Reshaping a minibinder for a bacterial KTSC domain

The target is a bacterial KTSC domain-containing protein: MQRRHTDVYVSRSERYAIGIEEVGGSFYVSFPVSNSLCDYEEFYTITAAQFAAFRANPAAALPFVNACRRHEHDDLLVYPPGSQRGIPS

The starting minibinder is: GLSREEKIRLIKELFRFEIELAMGMFPGMSEEEIEEIARRNFEKRMRESPGGDVDLLLEAFERIIRLQERAYPDKPEVVRRLRERYDDIKRRAQ

Modelled complex:
């Protein structure tokens, strides 16, 4: 079974990942979320320029990741949120 | 109580139930992604039910089904089917 999303950088301390969606060739940021039903991840599409910048300096990704956590970039979500949207964990 | 084989069948049915829950939560995801989410969460529930304790596992799933009933008031057919399947699983475990 081939994964669609492949992490190329993981920040364990800040709990997010940066990676490549291998089928479409797009780039993403992801982080774990949890609701009372399950644990999963939110994935956000980013540009090639963002991917290159964040790979070169992971600390630069953190403001963007935190904005995603505040739901400021929902238009970038790969999977739209359902009624039981998880909270960043 | 249940035999070893009966417990194994029940655990497999509960894993399939986990898949149905994930399908309802993530309608845009592929079957492979759904199975991965379901497996990860089912493994977590198994770790939280030491020794494969069926009663603890059923208790965890009962809490989940109650939350599902509150979460999707606009999808009564889906919730009804999940409740019926869970109730059937629970009856066979007794």
């Amino acid at each position: 079974m081939q994964r669609r999303h492949t992490d190329v950088y993981v920040s364990r301390s800040e709990r997010y990942a940066i990676g490549i969606e291998e089928v479409g060739g797009s780039f993403y940021v992801s982080f774990p979320v949890s609701n009372s039903l399950c644990d999963y991840e939110e994935f956000y599409t980013i540009t090639a320029a963002q991917f290159a910048a964040f790979r070169a300096n992971p600390a630069a990704a953190l403001p963007f990741v935190n904005a995603c956590r505040r739901h400021e970039h929902d238009d970038l979500l790969v999977y739209p949120p359902g009624s039981q949207r998880g909270i960043p964990s | 109580g249940l035999s070893r084989e009966e417990k194994i069948r029940l655990i497999k049915e509960l894993f399939r139930f986990e898949i149905e829950l994930a399908m309802g939560m993530f309608p845009g995801m592929s079957e492979e992604e759904i199975e991965e989410i379901a497996r990860r969460n089912f493994e977590k529930r198994m770790r939280e039910s030491p020794g494969g304790d069926v009663d603890l596992l059923l208790e965890a799933f009962e809490r989940i089904i109650r939350l599902q009933e509150r979460a999707y008031p606009d999808k009564p057919e889906v919730v009804r089917r999940l409740r019926e399947r869970y109730d059937d699983i629970k009856r066979r475990a007794q």

All structures and effects below come from comparing computed predictions, not from measurements.

The first mutant makes the binder substitutions E36->A and A71->I. E36 has no lasting contact, while A71, in helix 3, rests against target Q84 and hydrogen-bonds through its backbone to target S83. Predicted binding is far weaker, so the starting design remains the reference, the best design so far. No reliable bound structure emerges. Isoleucine may be too bulky beside that target loop, though either substitution could be responsible.

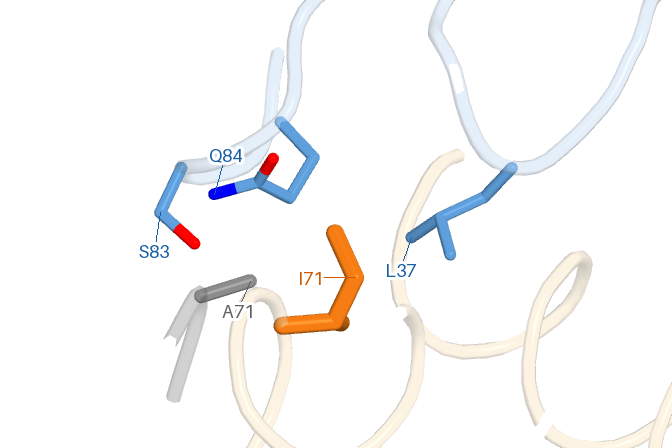
A71->I overlaid on the reference pose near target L37, S83 and Q84, with the old side chain gray, the new one orange and target residues blue. Here and below, any dashes link polar atoms that lie close in one sampled model; the text follows the consensus of the predictions, so the two can differ.

Next come E33->K, N41->V and K44->G in helix 2. E33 hydrogen-bonds to target Y79, N41 touches target C38 and bonds to the backbone of target D39, and K44 forms a salt bridge with that aspartate. Against the reference, the modelled hold is far looser. The binder cannot be placed with confidence, plausibly because valine's side chain cannot hydrogen-bond and glycine has no charge to offer.

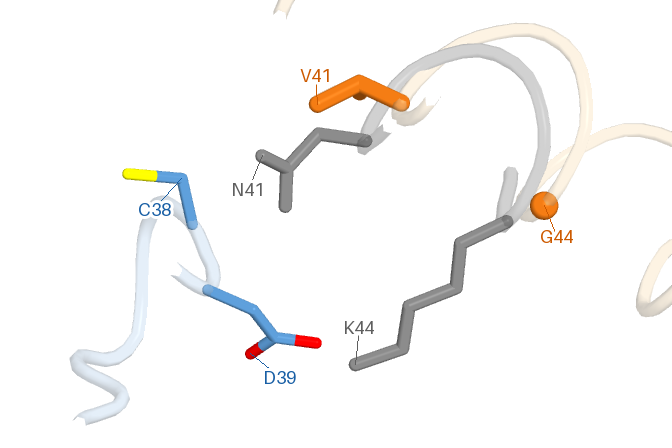
N41->V and K44->G overlaid on the reference pose near target C38 and D39.

Another mutant combines M29->L, E32->I and E36->W. Only the loop residue M29 has a regular partner, target Y79. Computed affinity declines sharply. With no dependable pose, the contacts cannot tell us why.

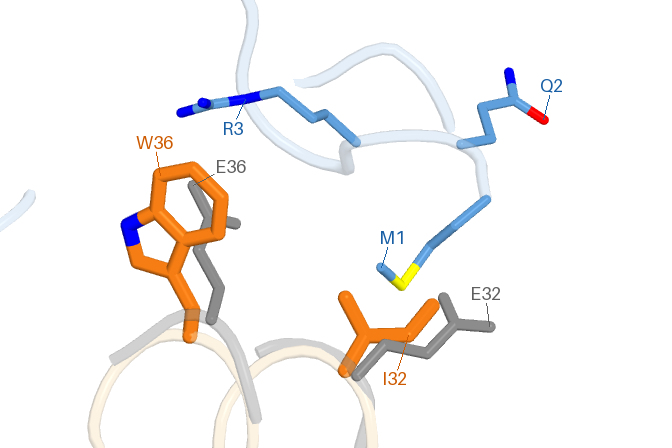
E36->W and E32->I overlaid on the reference pose near target M1, Q2 and R3.

F26->R, E32->H and L67->V follow. F26 lies against target C38 and Y40, L67 meets target S36 and L37, and E32 is unengaged. Predicted affinity stays about the same, and the reference stands. The binder shifts: R26 grazes target P80 and V67 loses contact, but H32, M23 and Y72 reach target Q2, Y40 and Q84, respectively. These gains may offset the losses.

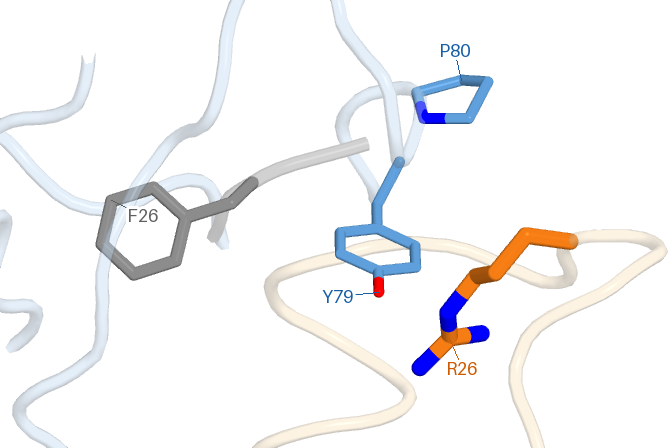
F26->R near target Y79 and P80, with the old binder overlaid on the new pose.

F26->Y and L67->E add a hydroxyl to the ring beside target C38 and Y40, and a charge beside target S36 and L37. For this pair, modelled binding worsens. In a shifted pose, Y26 meets target Y40 and Y79 and bonds to the backbone of target E41, while E67 keeps only target S36. A carboxylate probably suits target L37 poorly, but its effect is not isolated.

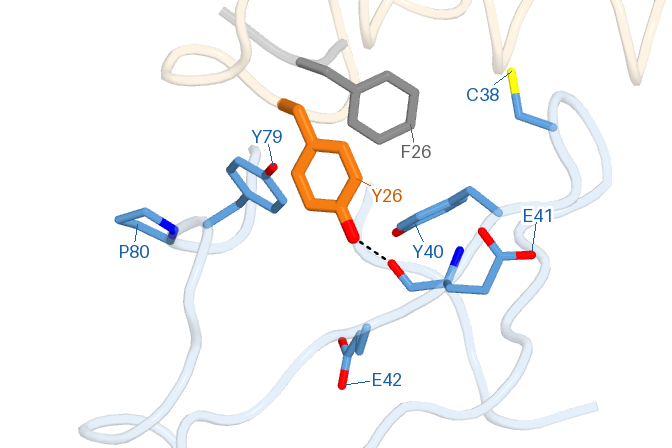
F26->Y among target C38, Y40, E41 and Y79.

E18->M and E33->M replace two glutamates. E18, in helix 1, has no stable partner, and E33 hydrogen-bonds to target Y79. Binding is predicted to be much stronger, and this mutant becomes the reference. The pose adjusts, with M18 against target L37 and M33 against target Y79, while binder L21, E32 and I37 gain contacts too. Flexible, nonpolar methionines plausibly suit a leucine and an aromatic ring better than charges do, though neither can take the credit alone.

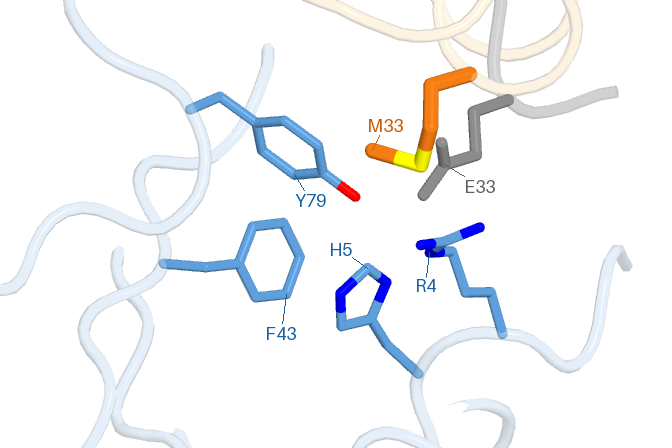
E33->M beside target R4, H5, F43 and Y79.

On this background come M25->Y and L67->E, where M25 touches target L37 and L67 touches target S36. The predicted hold is looser than the reference's. Y25 only brushes target G82 and S83, E67 makes no lasting contact, and binder F26 and I37 leave target C38. The ring or the charge may be pushing the binder out of position.

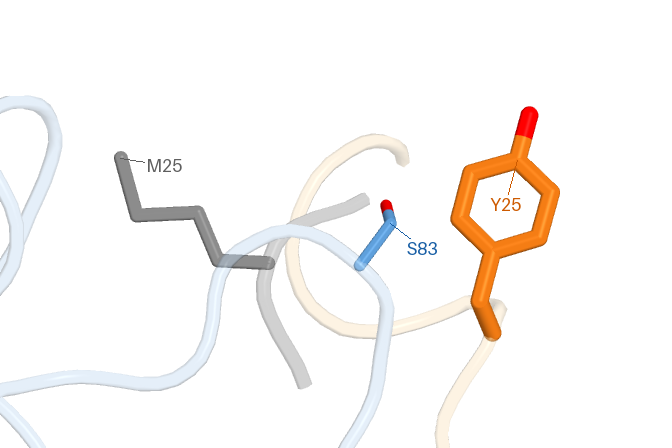
M25->Y near target S83, with the old binder overlaid on the new pose.

M29->R and S30->T alter the binder's loop, where M29 leans on target Y79 and S30 has no regular partner. Computed affinity holds roughly steady, and neither substitution is kept. R29 still touches Y79 and adds a hydrogen bond to the backbone of target E41, T30 stays unengaged, and binder E32 loses target Q2. Arginine's long hydrocarbon stem seems able to stand in for methionine.

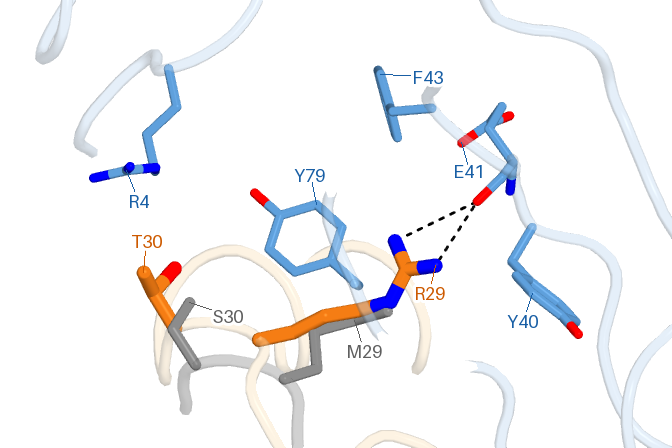
M29->R and S30->T near target R4, Y40, E41, F43 and Y79.

The next pair is F26->Q and R45->Y. F26 covers target C38 and Y40, and R45 hydrogen-bonds to the backbone of target L37. Predicted affinity goes down. Y45 preserves that bond, but Q26 moves to target P80, and binder L21 and M25 come off target L37 as the pose shifts. Lost nonpolar packing is a likely cost.

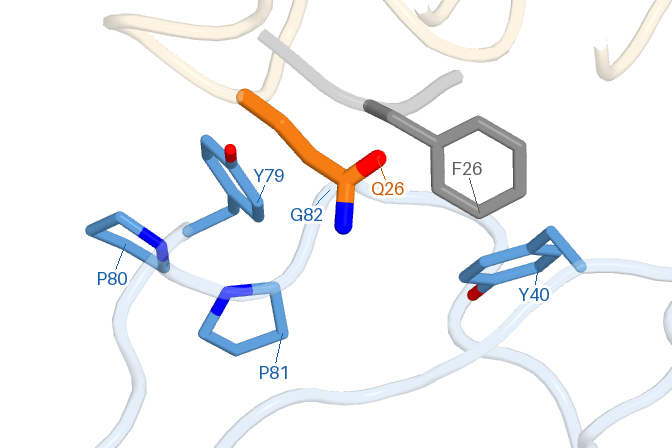
F26->Q near target Y40, Y79 and P80, with the old binder overlaid on the new pose.

F26->I and N41->I change two neighbors of target C38, which also contact target Y40 and D39, respectively. Here, modelled binding worsens greatly. No trustworthy pose is found, perhaps because isoleucine supplies neither phenylalanine's flat face nor asparagine's hydrogen-bonding amide.

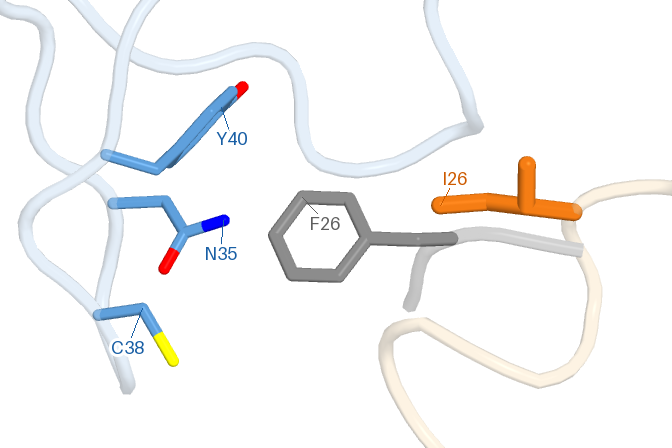
F26->I overlaid on the reference pose near target N35, C38 and Y40.

Now consider M25->R with Y72->I. M25 contacts target L37, while Y72 lies along target S83 and Q84, hydrogen-bonding to the latter. Expected binding is weaker. Neither new residue keeps a partner, and the binder moves, gaining backbone bonds to target G82 and Q84 but pulling F26 off target C38 and Y40. The new bonds apparently do not repay the lost packing.

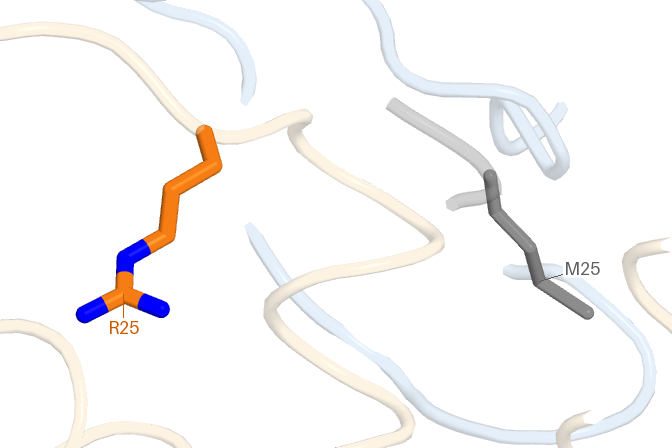
M25->R, with the old binder overlaid on the new pose and no target residue close enough to draw.

M25->F and M29->L replace the methionines touching target L37 and Y79, respectively. Relative to the reference, the computed hold is much looser. L29 still reaches Y79, but F25 has no lasting contact, binder L21 leaves target L37, and binder F26 and I37 leave target C38. Both substitutions are nonpolar, which suggests a problem of shape.

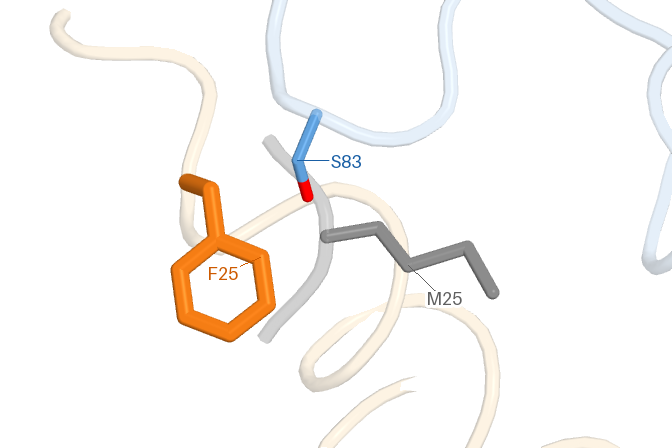
M25->F near target S83, with the old binder overlaid on the new pose.

M25->L and M29->L put leucine at both of those sites, beside target L37 and Y79. Predicted affinity declines steeply. There is no convincing pose to inspect, but the recurrence of L29 hints that a branched side chain fits this loop poorly.

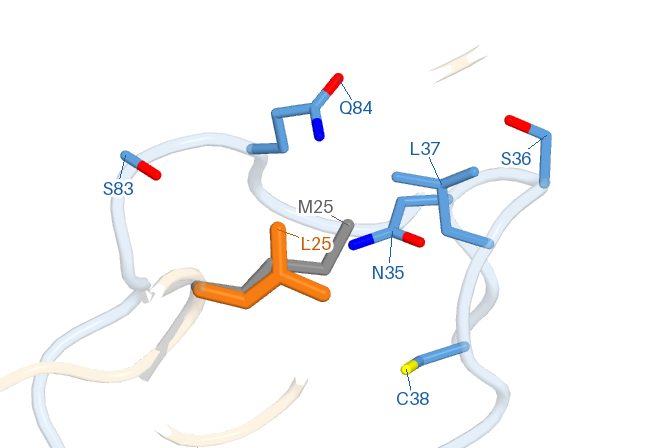
M25->L near target S36, L37, C38 and Q84.

Another mutant carries L10->I, M29->R and I64->L. L10 has no regular partner, M29 touches target Y79, and I64 touches target L37. Predicted affinity goes up, and all three join the reference. R29 again contacts Y79 and bonds to the backbone of target E41, and L64 stays on L37, although binder M18 and L21 leave it. Binder M25, M33 and A71 gain interactions with target C38, F43 and Q84, respectively. Since M29->R made little difference alongside S30->T, subtle repacking by I10 or L64 may contribute.

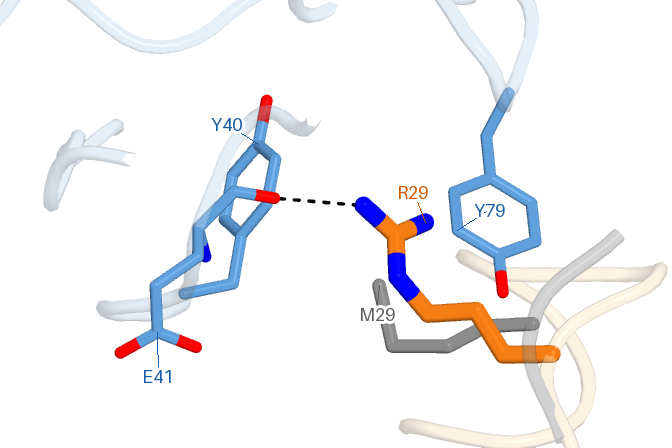
M29->R near target Y40, E41 and Y79, with the old binder overlaid on the new pose.

R29->L and E31->D exchange the arginine that contacts target E41 and Y79 and shorten a glutamate that skims target Q2. With these two, computed binding worsens drastically. The pose is uncertain, but leucine at 29 is again the likelier cause.

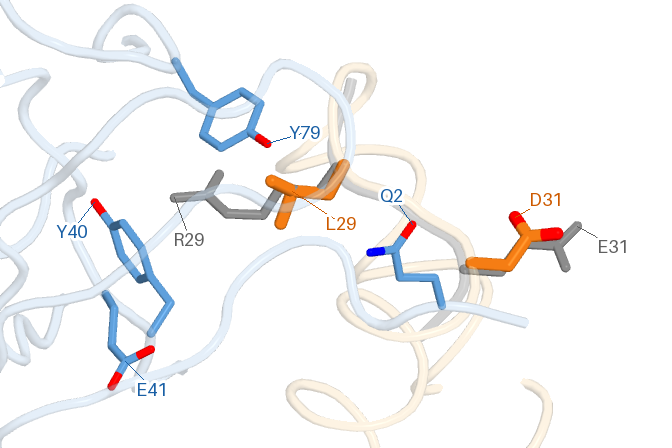
R29->L and E31->D near target Q2, Y40, E41 and Y79.

I65->V and Q68->M sit in helix 3, where I65 has no stable target contact and Q68 touches target L37. Predicted binding is stronger, and both are kept. M68 remains on L37, joined by binder Y72, while binder R40 meets target D39 and binder D74 hydrogen-bonds to target S83. M25 loses target L37 and C38, and R29 loses its bond to target E41. Methionine is probably a better neighbor for leucine than a polar amide is, though V65 may help indirectly.

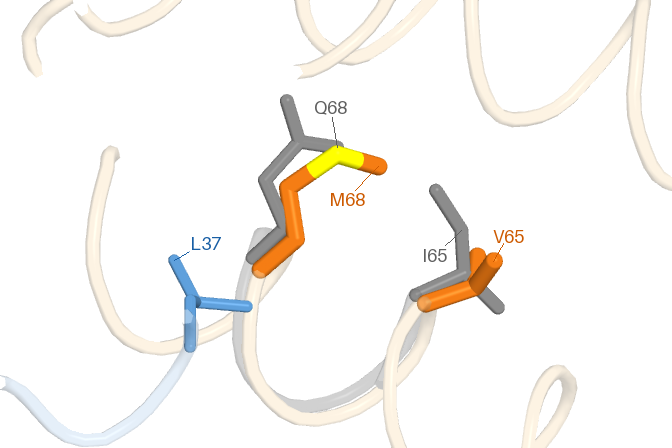
Q68->M and I65->V with target L37.

That mutant is the best design overall, with a confidently modelled interface and far stronger predicted binding than the start: GLSREEKIRIIKELFRFMIELAMGMFPGRSEEMIEEIARRNFEKRMRESPGGDVDLLLEAFERLVRLMERAYPDKPEVVRRLRERYDDIKRRAQ

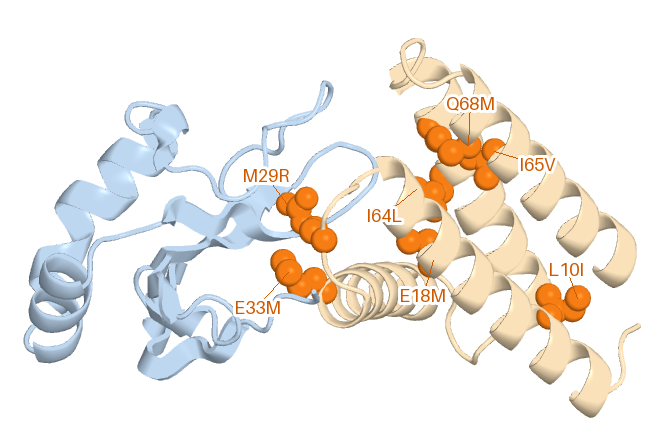
The final complex, with the target pale blue, the binder pale orange and side chains that differ from the start as orange spheres.

The predictions favor nonpolar cover over two parts of this target. Binder L64, M68 and Y72 surround target L37, with binder F26 on the adjacent C38 and Y40 and binder I37 also on Y40. Binder M33 spans target H5, F43 and Y79, sharing the tyrosine with a long, flexible residue at 29, either methionine or arginine. They also favor keeping helix 2's polar contacts: an amide at 41 for the backbone of target D39, a positive charge at 44 for its carboxylate, and a hydrogen-bond donor at 45 for the backbone of target L37. A small binder residue at 71, together with Y72 and D74, engages target S83 and Q84.

The cautions are inferences, since no substitution is tested alone. Every mutant with leucine at binder position 29, or a branched nonpolar residue at 41, is predicted to bind far more weakly. Those with glutamate at 67 or a replacement for M25 also fall behind, even though M25's own contacts appear dispensable. Replacing F26 breaks even only once, in a shifted pose. On balance, the predictions favor preserving those residues and offering flexible, nonpolar side chains to target L37 and Y79.